Mutations in a minibinder against a PemK/MazF family toxin

The starting design was a 69-residue, three-helix minibinder set against a bacterial PemK/MazF family toxin from a type II toxin-antitoxin system. However plausible, all structures and binding effects described here were computed, not measured.

Target sequence: MPIREHPPQGSIVCVDYSTGFQKPEMVKTRLAIVLSPKMTSRPHLCTIVPLSLTAPSNPMPFNKLISIPFQLPQSWGQHERWIKGDMINAVGFHRINLLRLGKNKAGKRIYQYQALPDSLFKIVRQCALHGIGLSILTKHL

Starting design: MSEEEELRLRFIDEAIVLMVEIIASGDPELREELEEIAERAPGVSGAEILRALRDIDRAYQRRQRRRRR

Co-folded model of the target and the binder:
Amino acid sequence: MPIREHPPQGSIVCVDYSTGFQKPEMVKTRLAIVLSPKMTSRPHLCTIVPLSLTAPSNPMPFNKLISIPFQLPQSWGQHERWIKGDMINAVGFHRINLLRLGKNKAGKRIYQYQALPDSLFKIVRQCALHGIGLSILTKHL
Amino acid sequence: MSEEEELRLRFIDEAIVLMVEIIASGDPELREELEEIAERAPGVSGAEILRALRDIDRAYQRRQRRRRR
Repeated sequence: MPIREHPPQGSIVCVDYSTGFQKPEMVKTRLAIVLSPKMTSRPHLCTIVPLSLTAPSNPMPFNKLISIPFQLPQSWGQHERWIKGDMINAVGFHRINLLRLGKNKAGKRIYQYQALPDSLFKIVRQCALHGIGLSILTKHL
Repeated sequence: MSEEEELRLRFIDEAIVLMVEIIASGDPELREELEEIAERAPGVSGAEILRALRDIDRAYQRRQRRRRR
């Protein structure tokens, strides 16, 4: 079920690239980190940094391996993933799904809303800045 | 985290958001919006955002010329 509200900055979401994307763009469903804060001037958009299980053949400053420090659904169970800052993108809410962790005792769906800790999110910001040609700003993080 | 540090990170985050959209669309109104945010950013980070915007704008224009169809 696509989101209707901006997810927490630094949280992990599932992004559906299956419609309108072609290689070498991302072309399937992937985990991504929510980079953008909620911005009222930009409704229904979320800027995300995708994650990959595949190590880059030639790692660049926009690539870093991180370990996600909170629960993921079992279908996404591998916690070590590569940040791909060069693949940062603004996507509509219709492509974004929260990660479902199960149900609580009352039968309500539980979603992963935790944000990456500041130390890891700093790495995400660094990768994003390098990926878009703003490397000079990393010293302000 | 101090309020000053939170404000600085917010300006950097908004600059990233707008720059991503400028790269994807080439929309000059988004470029103007980023310039306005950068002018309000306190201190050195604002000046560096404006410099980076000029560098990115030049690179975007070169990409436009190379991606002709």

The binder lay against the target mainly through helix 1. Its I12, I16, M19 and I23 covered a hydrophobic surface that included target L35, L129, I132, L134 and L141. Binder V17 met target S36 and M39, and binder V20 met target I88 and N89. Binder D13 and E21 formed salt bridges with target R125 and R42, respectively, while helix 3 lay along the target's C-terminal stretch. Each candidate was compared with the parent sequence, the best design at that point, and all mutations were in the binder.

1. Once V17W was introduced, the predicted interaction with the target weakened sharply. Valine had rested against target S36 and M39, whereas the tryptophan candidate could not be placed reliably on the target. The indole ring was probably too large for a site that held a small branched side chain. The starting design remained the parent sequence.

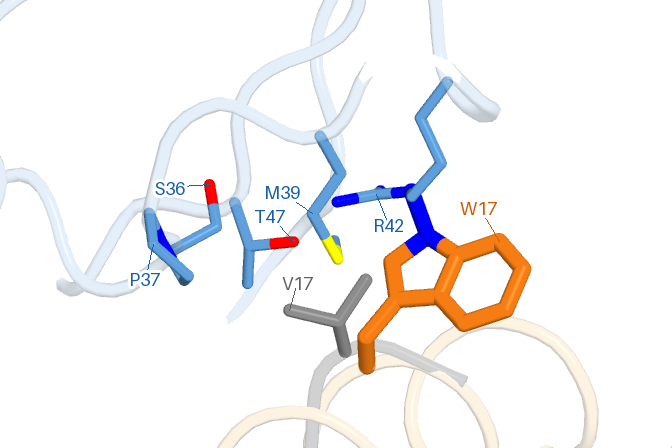
V17W near target S36, M39 and R42, with the old side chain in gray, the new one in orange and target residues in blue. These views use one predicted model apiece and draw its polar contacts as dashes; the description keeps to bonds found in a majority of the models.

2. For the modelled complex, I16Y with L30W was a strongly affinity-reducing change. I16 had sat among target L35, L129 and I132, while L30 on helix 2 had only grazed target R42. No dependable binding arrangement emerged. Crowding at position 16 seemed plausible, but the two mutations could not be separated here, and both were dropped.

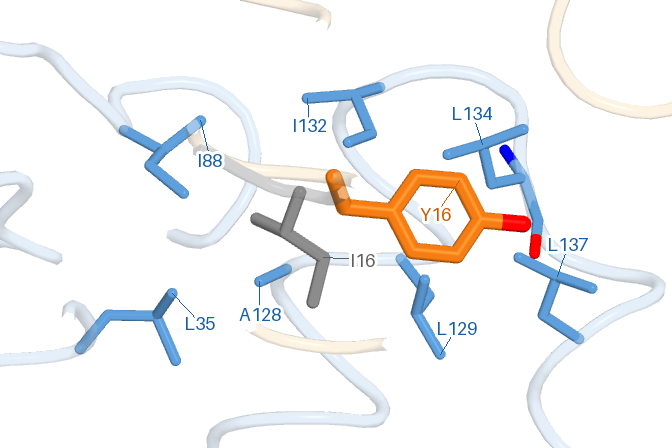
I16Y among target L35, L129 and I132, with the candidate overlaid on the earlier design's pose.

3. With E4D and V20T, interaction with the target was predicted to be favoured. Position 4 made no lasting contact as either acid. T20 kept valine's contacts with target I88 and N89 and added target T47. Threonine resembles valine in shape but carries a hydroxyl, which may have suited this partly polar patch, although neither mutation was tested alone. Both entered the parent sequence.

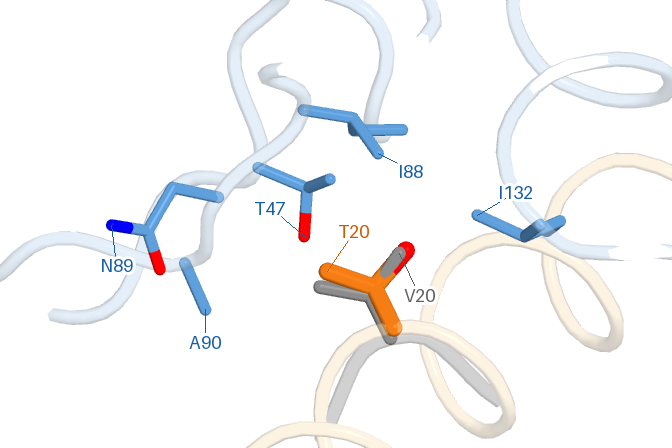
V20T beside target T47, I88 and N89.

4. The computed outcome of I16Y alone was a large loss of binding. Isoleucine had nestled against target L35, A128, L129 and I132, and with tyrosine the binder's placement became uncertain. This mutation was therefore damaging even without L30W, probably because a rigid ring with a polar tip fitted poorly among these aliphatic side chains. I16 was retained.

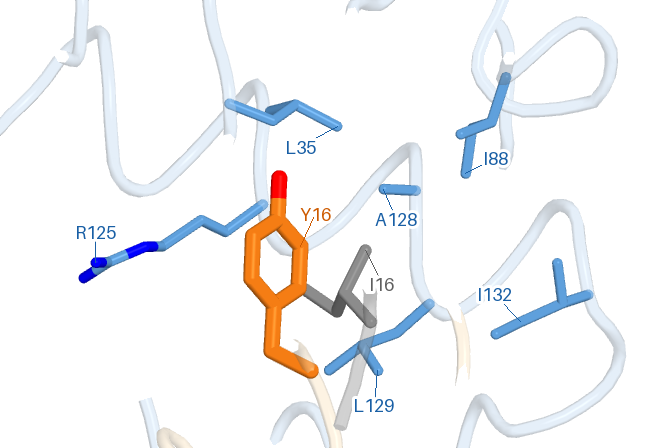
I16Y with target L35, A128, L129 and I132.

5. After R10Y was introduced, the predicted interaction persisted essentially unaltered. R10 had no stable target contact in the parent sequence, while tyrosine leaned on target P37. Aromatic rings often stack well on proline, but this added contact brought no evident benefit, and the mutation was not kept.

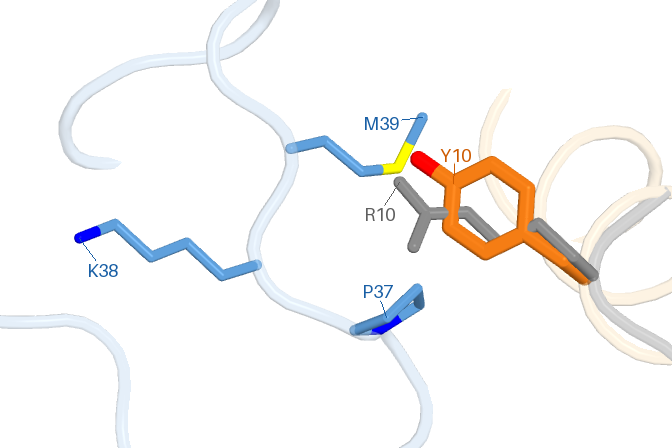
R10Y next to target P37, K38 and M39.

6. For the binder in complex with the target, P28E with R31K was an affinity-enhancing change in the prediction. Neither helix 2 position engaged the target steadily before or after, so the contacts did not explain the gain. An effect on the binder's own helix was possible, since glutamate is generally a better helix former than proline. Both mutations were carried forward.

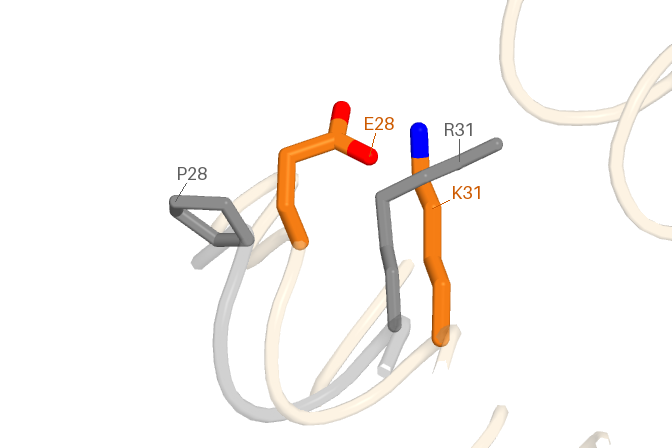
P28E and R31K on the binder, with no target residue close enough to be drawn.

7. Under A52F, the modelled interaction was disfavoured. Alanine on helix 3 had only brushed target G133 and L134, whereas phenylalanine pressed on target L137. Binder F11 and I49 lost their contacts with that leucine, and binder E48 lost its packing against target I136. The ring may have displaced useful neighbours, even though binder L9 and I16 picked up target L141 and L35, respectively. A52 stayed.

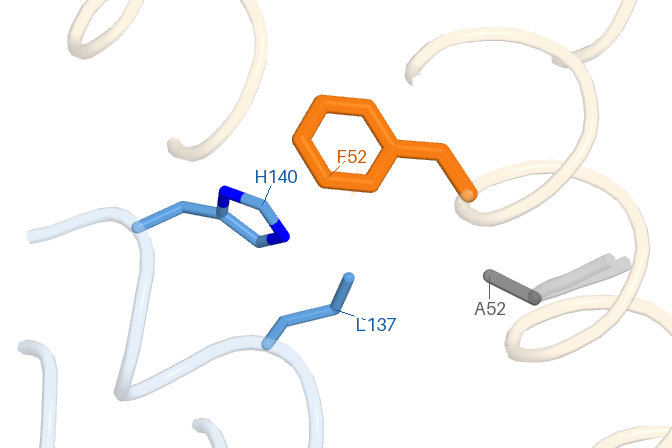
A52F near target L137 and H140, with the old binder overlaid on the new pose.

8. The predicted result of L9W with D13W was a severe loss of binding. L9 had lain against target R125, and D13 had formed a salt bridge with that arginine, a hydrogen bond to target Q9 and a contact with target P37. The candidate had no trustworthy bound position. Added bulk, loss of the charge pair or both could have been responsible, and the parent sequence stood.

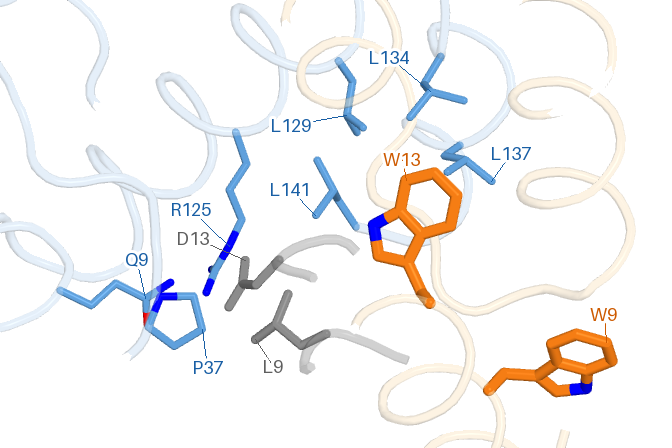
L9W and D13W near target Q9, P37 and R125, with the candidate overlaid on the earlier design's pose.

9. Once L9N and E48L were introduced, the computed interaction weakened. N9 still touched target R125. L48 kept the contact with target I136 and added L137, but could not replace glutamate's salt bridge to target K139. Elsewhere, binder R8 and R10 gained hydrogen bonds to the target backbone, while binder F11, T20 and V44 lost contacts. The missing charge or the reduced hydrophobic surface at position 9 may have mattered. Neither mutation was kept.

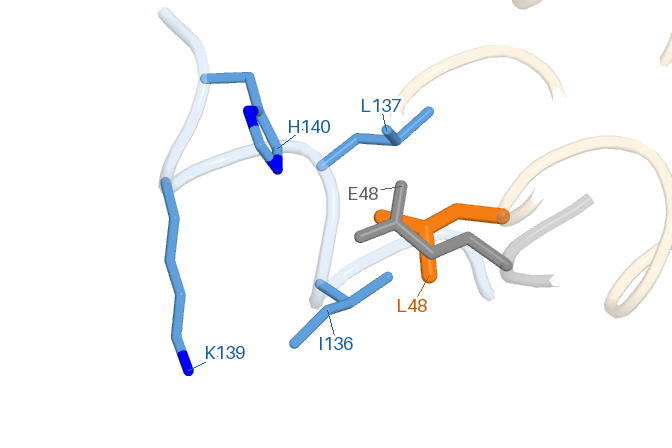
E48L beside target I136, L137 and K139.

10. In the modelled complex, F11Y with I12V was an affinity-reducing change. F11 had rested on target L137, but tyrosine found no consistent partner. I12 had spanned target L129, H140 and L141, of which the shorter valine reached only L129. Thinner hydrophobic coverage of the target's C-terminal end was a likely cause, though the share of each mutation was unknown. Both were discarded.

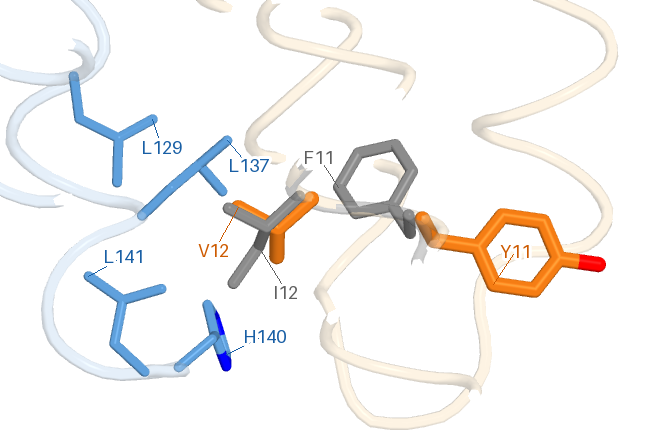
F11Y and I12V with target L129, L137, H140 and L141.

11. With V17F and E21M, binding was predicted to be disfavoured. F17 kept target M39, left S36 and reached R42, L45 and A90. M21 stayed against target A90 but lacked glutamate's salt bridge to target R42, and binder E14 came away from target M39. The ring's wider reach apparently did not offset the lost charge pair, or was itself disruptive. The parent sequence was unchanged.

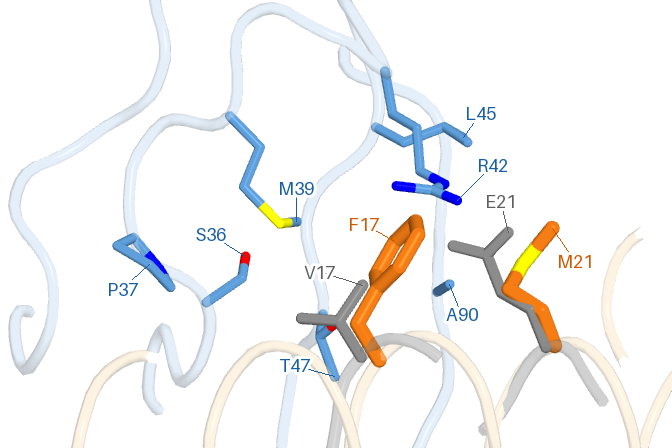
V17F and E21M among target M39, R42, L45 and A90.

12. The expected outcome of A15I with V17L was a loss of binding. Position 15 only skimmed target L134 and L137 as either residue. L17 kept target S36 but exchanged M39 for R42 and T47, while binder D13 and E14 lost their packing on target P37 and M39, respectively. The larger side chains may have nudged helix 1 off this target loop. Neither was adopted.

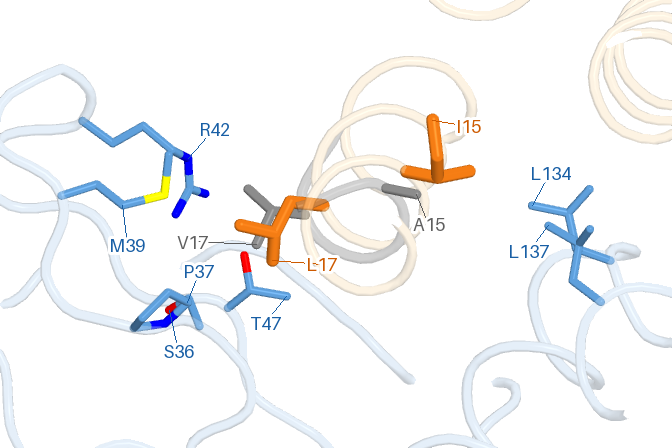
A15I and V17L with target S36, M39, R42, T47, L134 and L137.

13. Once G46P was introduced, the predicted interaction strengthened. Neither glycine nor proline made lasting contact with the target, and the only contact gained was packing of binder E21 against target R42, its salt-bridge partner. Proline near the start of helix 3 may have stiffened the backbone and helped indirectly, though the contacts did not establish this. G46P joined the parent sequence.

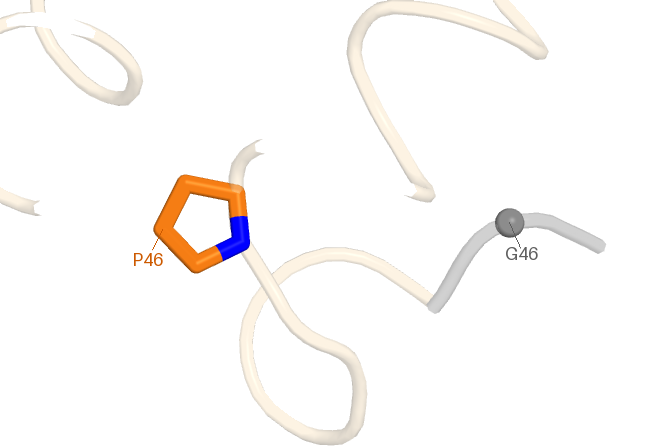
G46P with the old binder overlaid on the new pose and no target residue near enough to be drawn.

14. For the computed complex, V17L with E21W was an affinity-reducing change. L17 retained target S36 and M39 but traded R42 for T47. W21 lay against target M39 and R42, giving up the salt bridge and the contact with target A90. Binder R10 and D13 also slipped off target P37. As in candidate 11, extra bulk and lost charge came together, and either might have hurt. Both mutations were set aside.

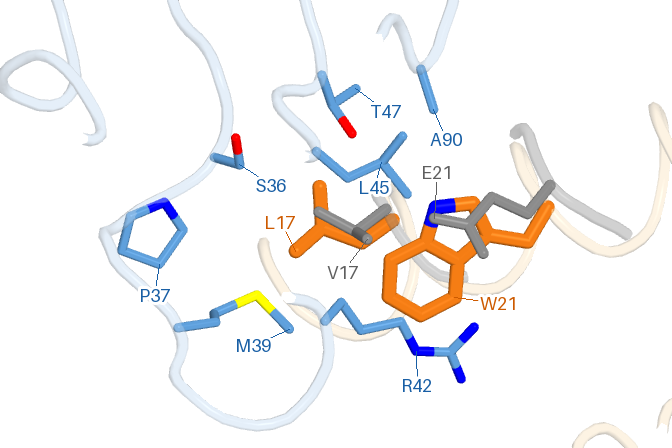
V17L and E21W near target S36, M39, R42 and T47.

15. Under M19I and D57N, the modelled interaction was strongly disfavoured. I19 touched target I132 and L134, as methionine had. D57 on helix 3 had formed a salt bridge with target R42, which neutral asparagine reduced to a hydrogen bond, and binder T20 lost target T47. Weaker charge pairing or a poorer fit of the branched isoleucine may have contributed, but these modest shifts did not fully explain so large a drop. The candidate was dropped.

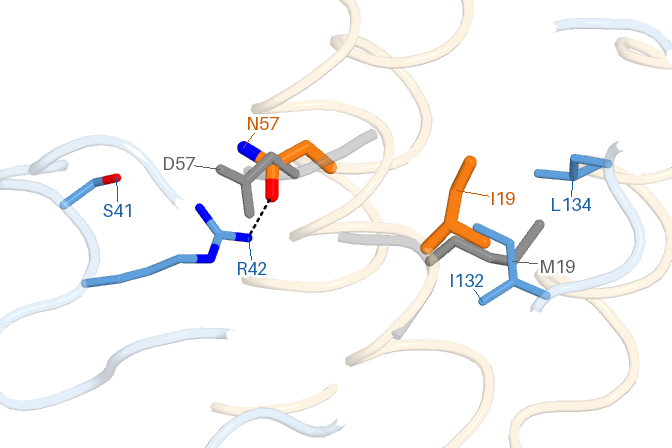
M19I and D57N with target R42, I132 and L134.

16. The predicted outcome of R10Q with A52M was a large loss of binding. R10 had touched target P37 in this parent sequence, and glutamine did not. M52 reached target L134 where alanine had no regular partner. Binder E48 and R51 gained contacts nearby, while binder V17 and E21 lost packing on target R42 and A90, respectively. This suggested a tilt toward helix 3 at the expense of helix 1, although neither mutation was isolated. Neither was carried forward.

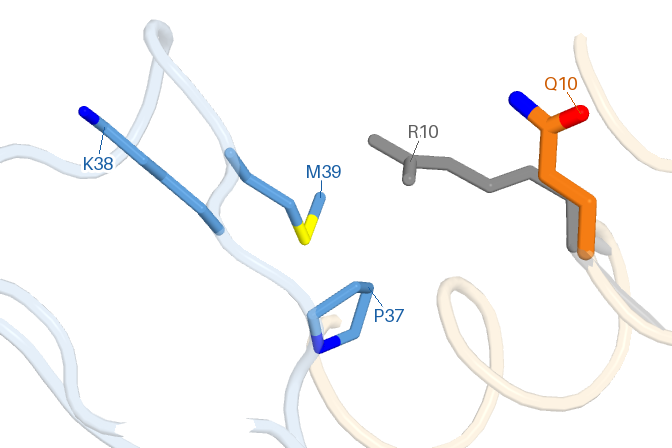
R10Q beside target P37, K38 and M39.

The best design was candidate 13, which carried E4D, V20T, P28E, R31K and G46P. It was predicted to bind far better than the starting design, with a confidently modelled interface.

Final design: MSEDEELRLRFIDEAIVLMTEIIASGDEELKEELEEIAERAPGVSPAEILRALRDIDRAYQRRQRRRRR

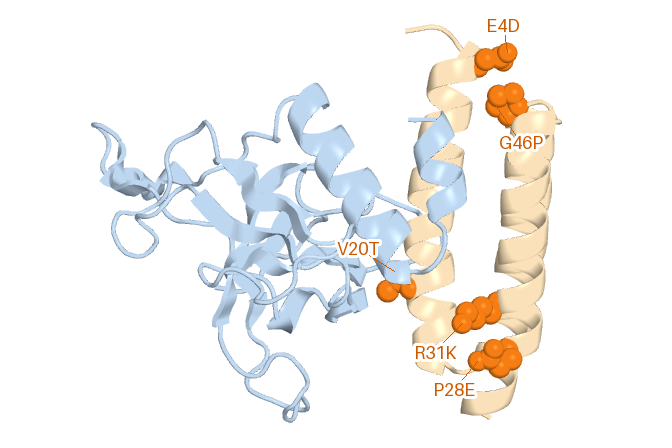
The whole final complex, with the target in pale blue, the binder in pale orange and side chains that differ from the start as orange spheres.

Overall, the predictions favoured a binder whose first helix laid aliphatic side chains on the target's hydrophobic surface. Binder I12 and I16 covered the area around target L129, M19 and I23 met target I132, and F11 rested on target L137. Compact residues suited the neighbouring sites, with valine at binder position 17 against target S36 and M39, and threonine at position 20 against target T47, I88 and N89. Acidic side chains were favoured opposite the target's arginines: binder D13 for R125, and binder E21 and D57 for R42. Every candidate that removed one of these acids was predicted to bind worse, although each carried another mutation too.

The predictions argued against tyrosine at binder position 16 and larger side chains at 17 or 52, and, less directly, against shortening I12. New contacts alone were a poor guide, since enlarged residues often gained them while others lost theirs. Of the retained mutations only V20T made steady contact with the target, so the predictions favoured preserving the close fit and charge pairs of the interface while adjusting the scaffold behind it, as with proline at position 46.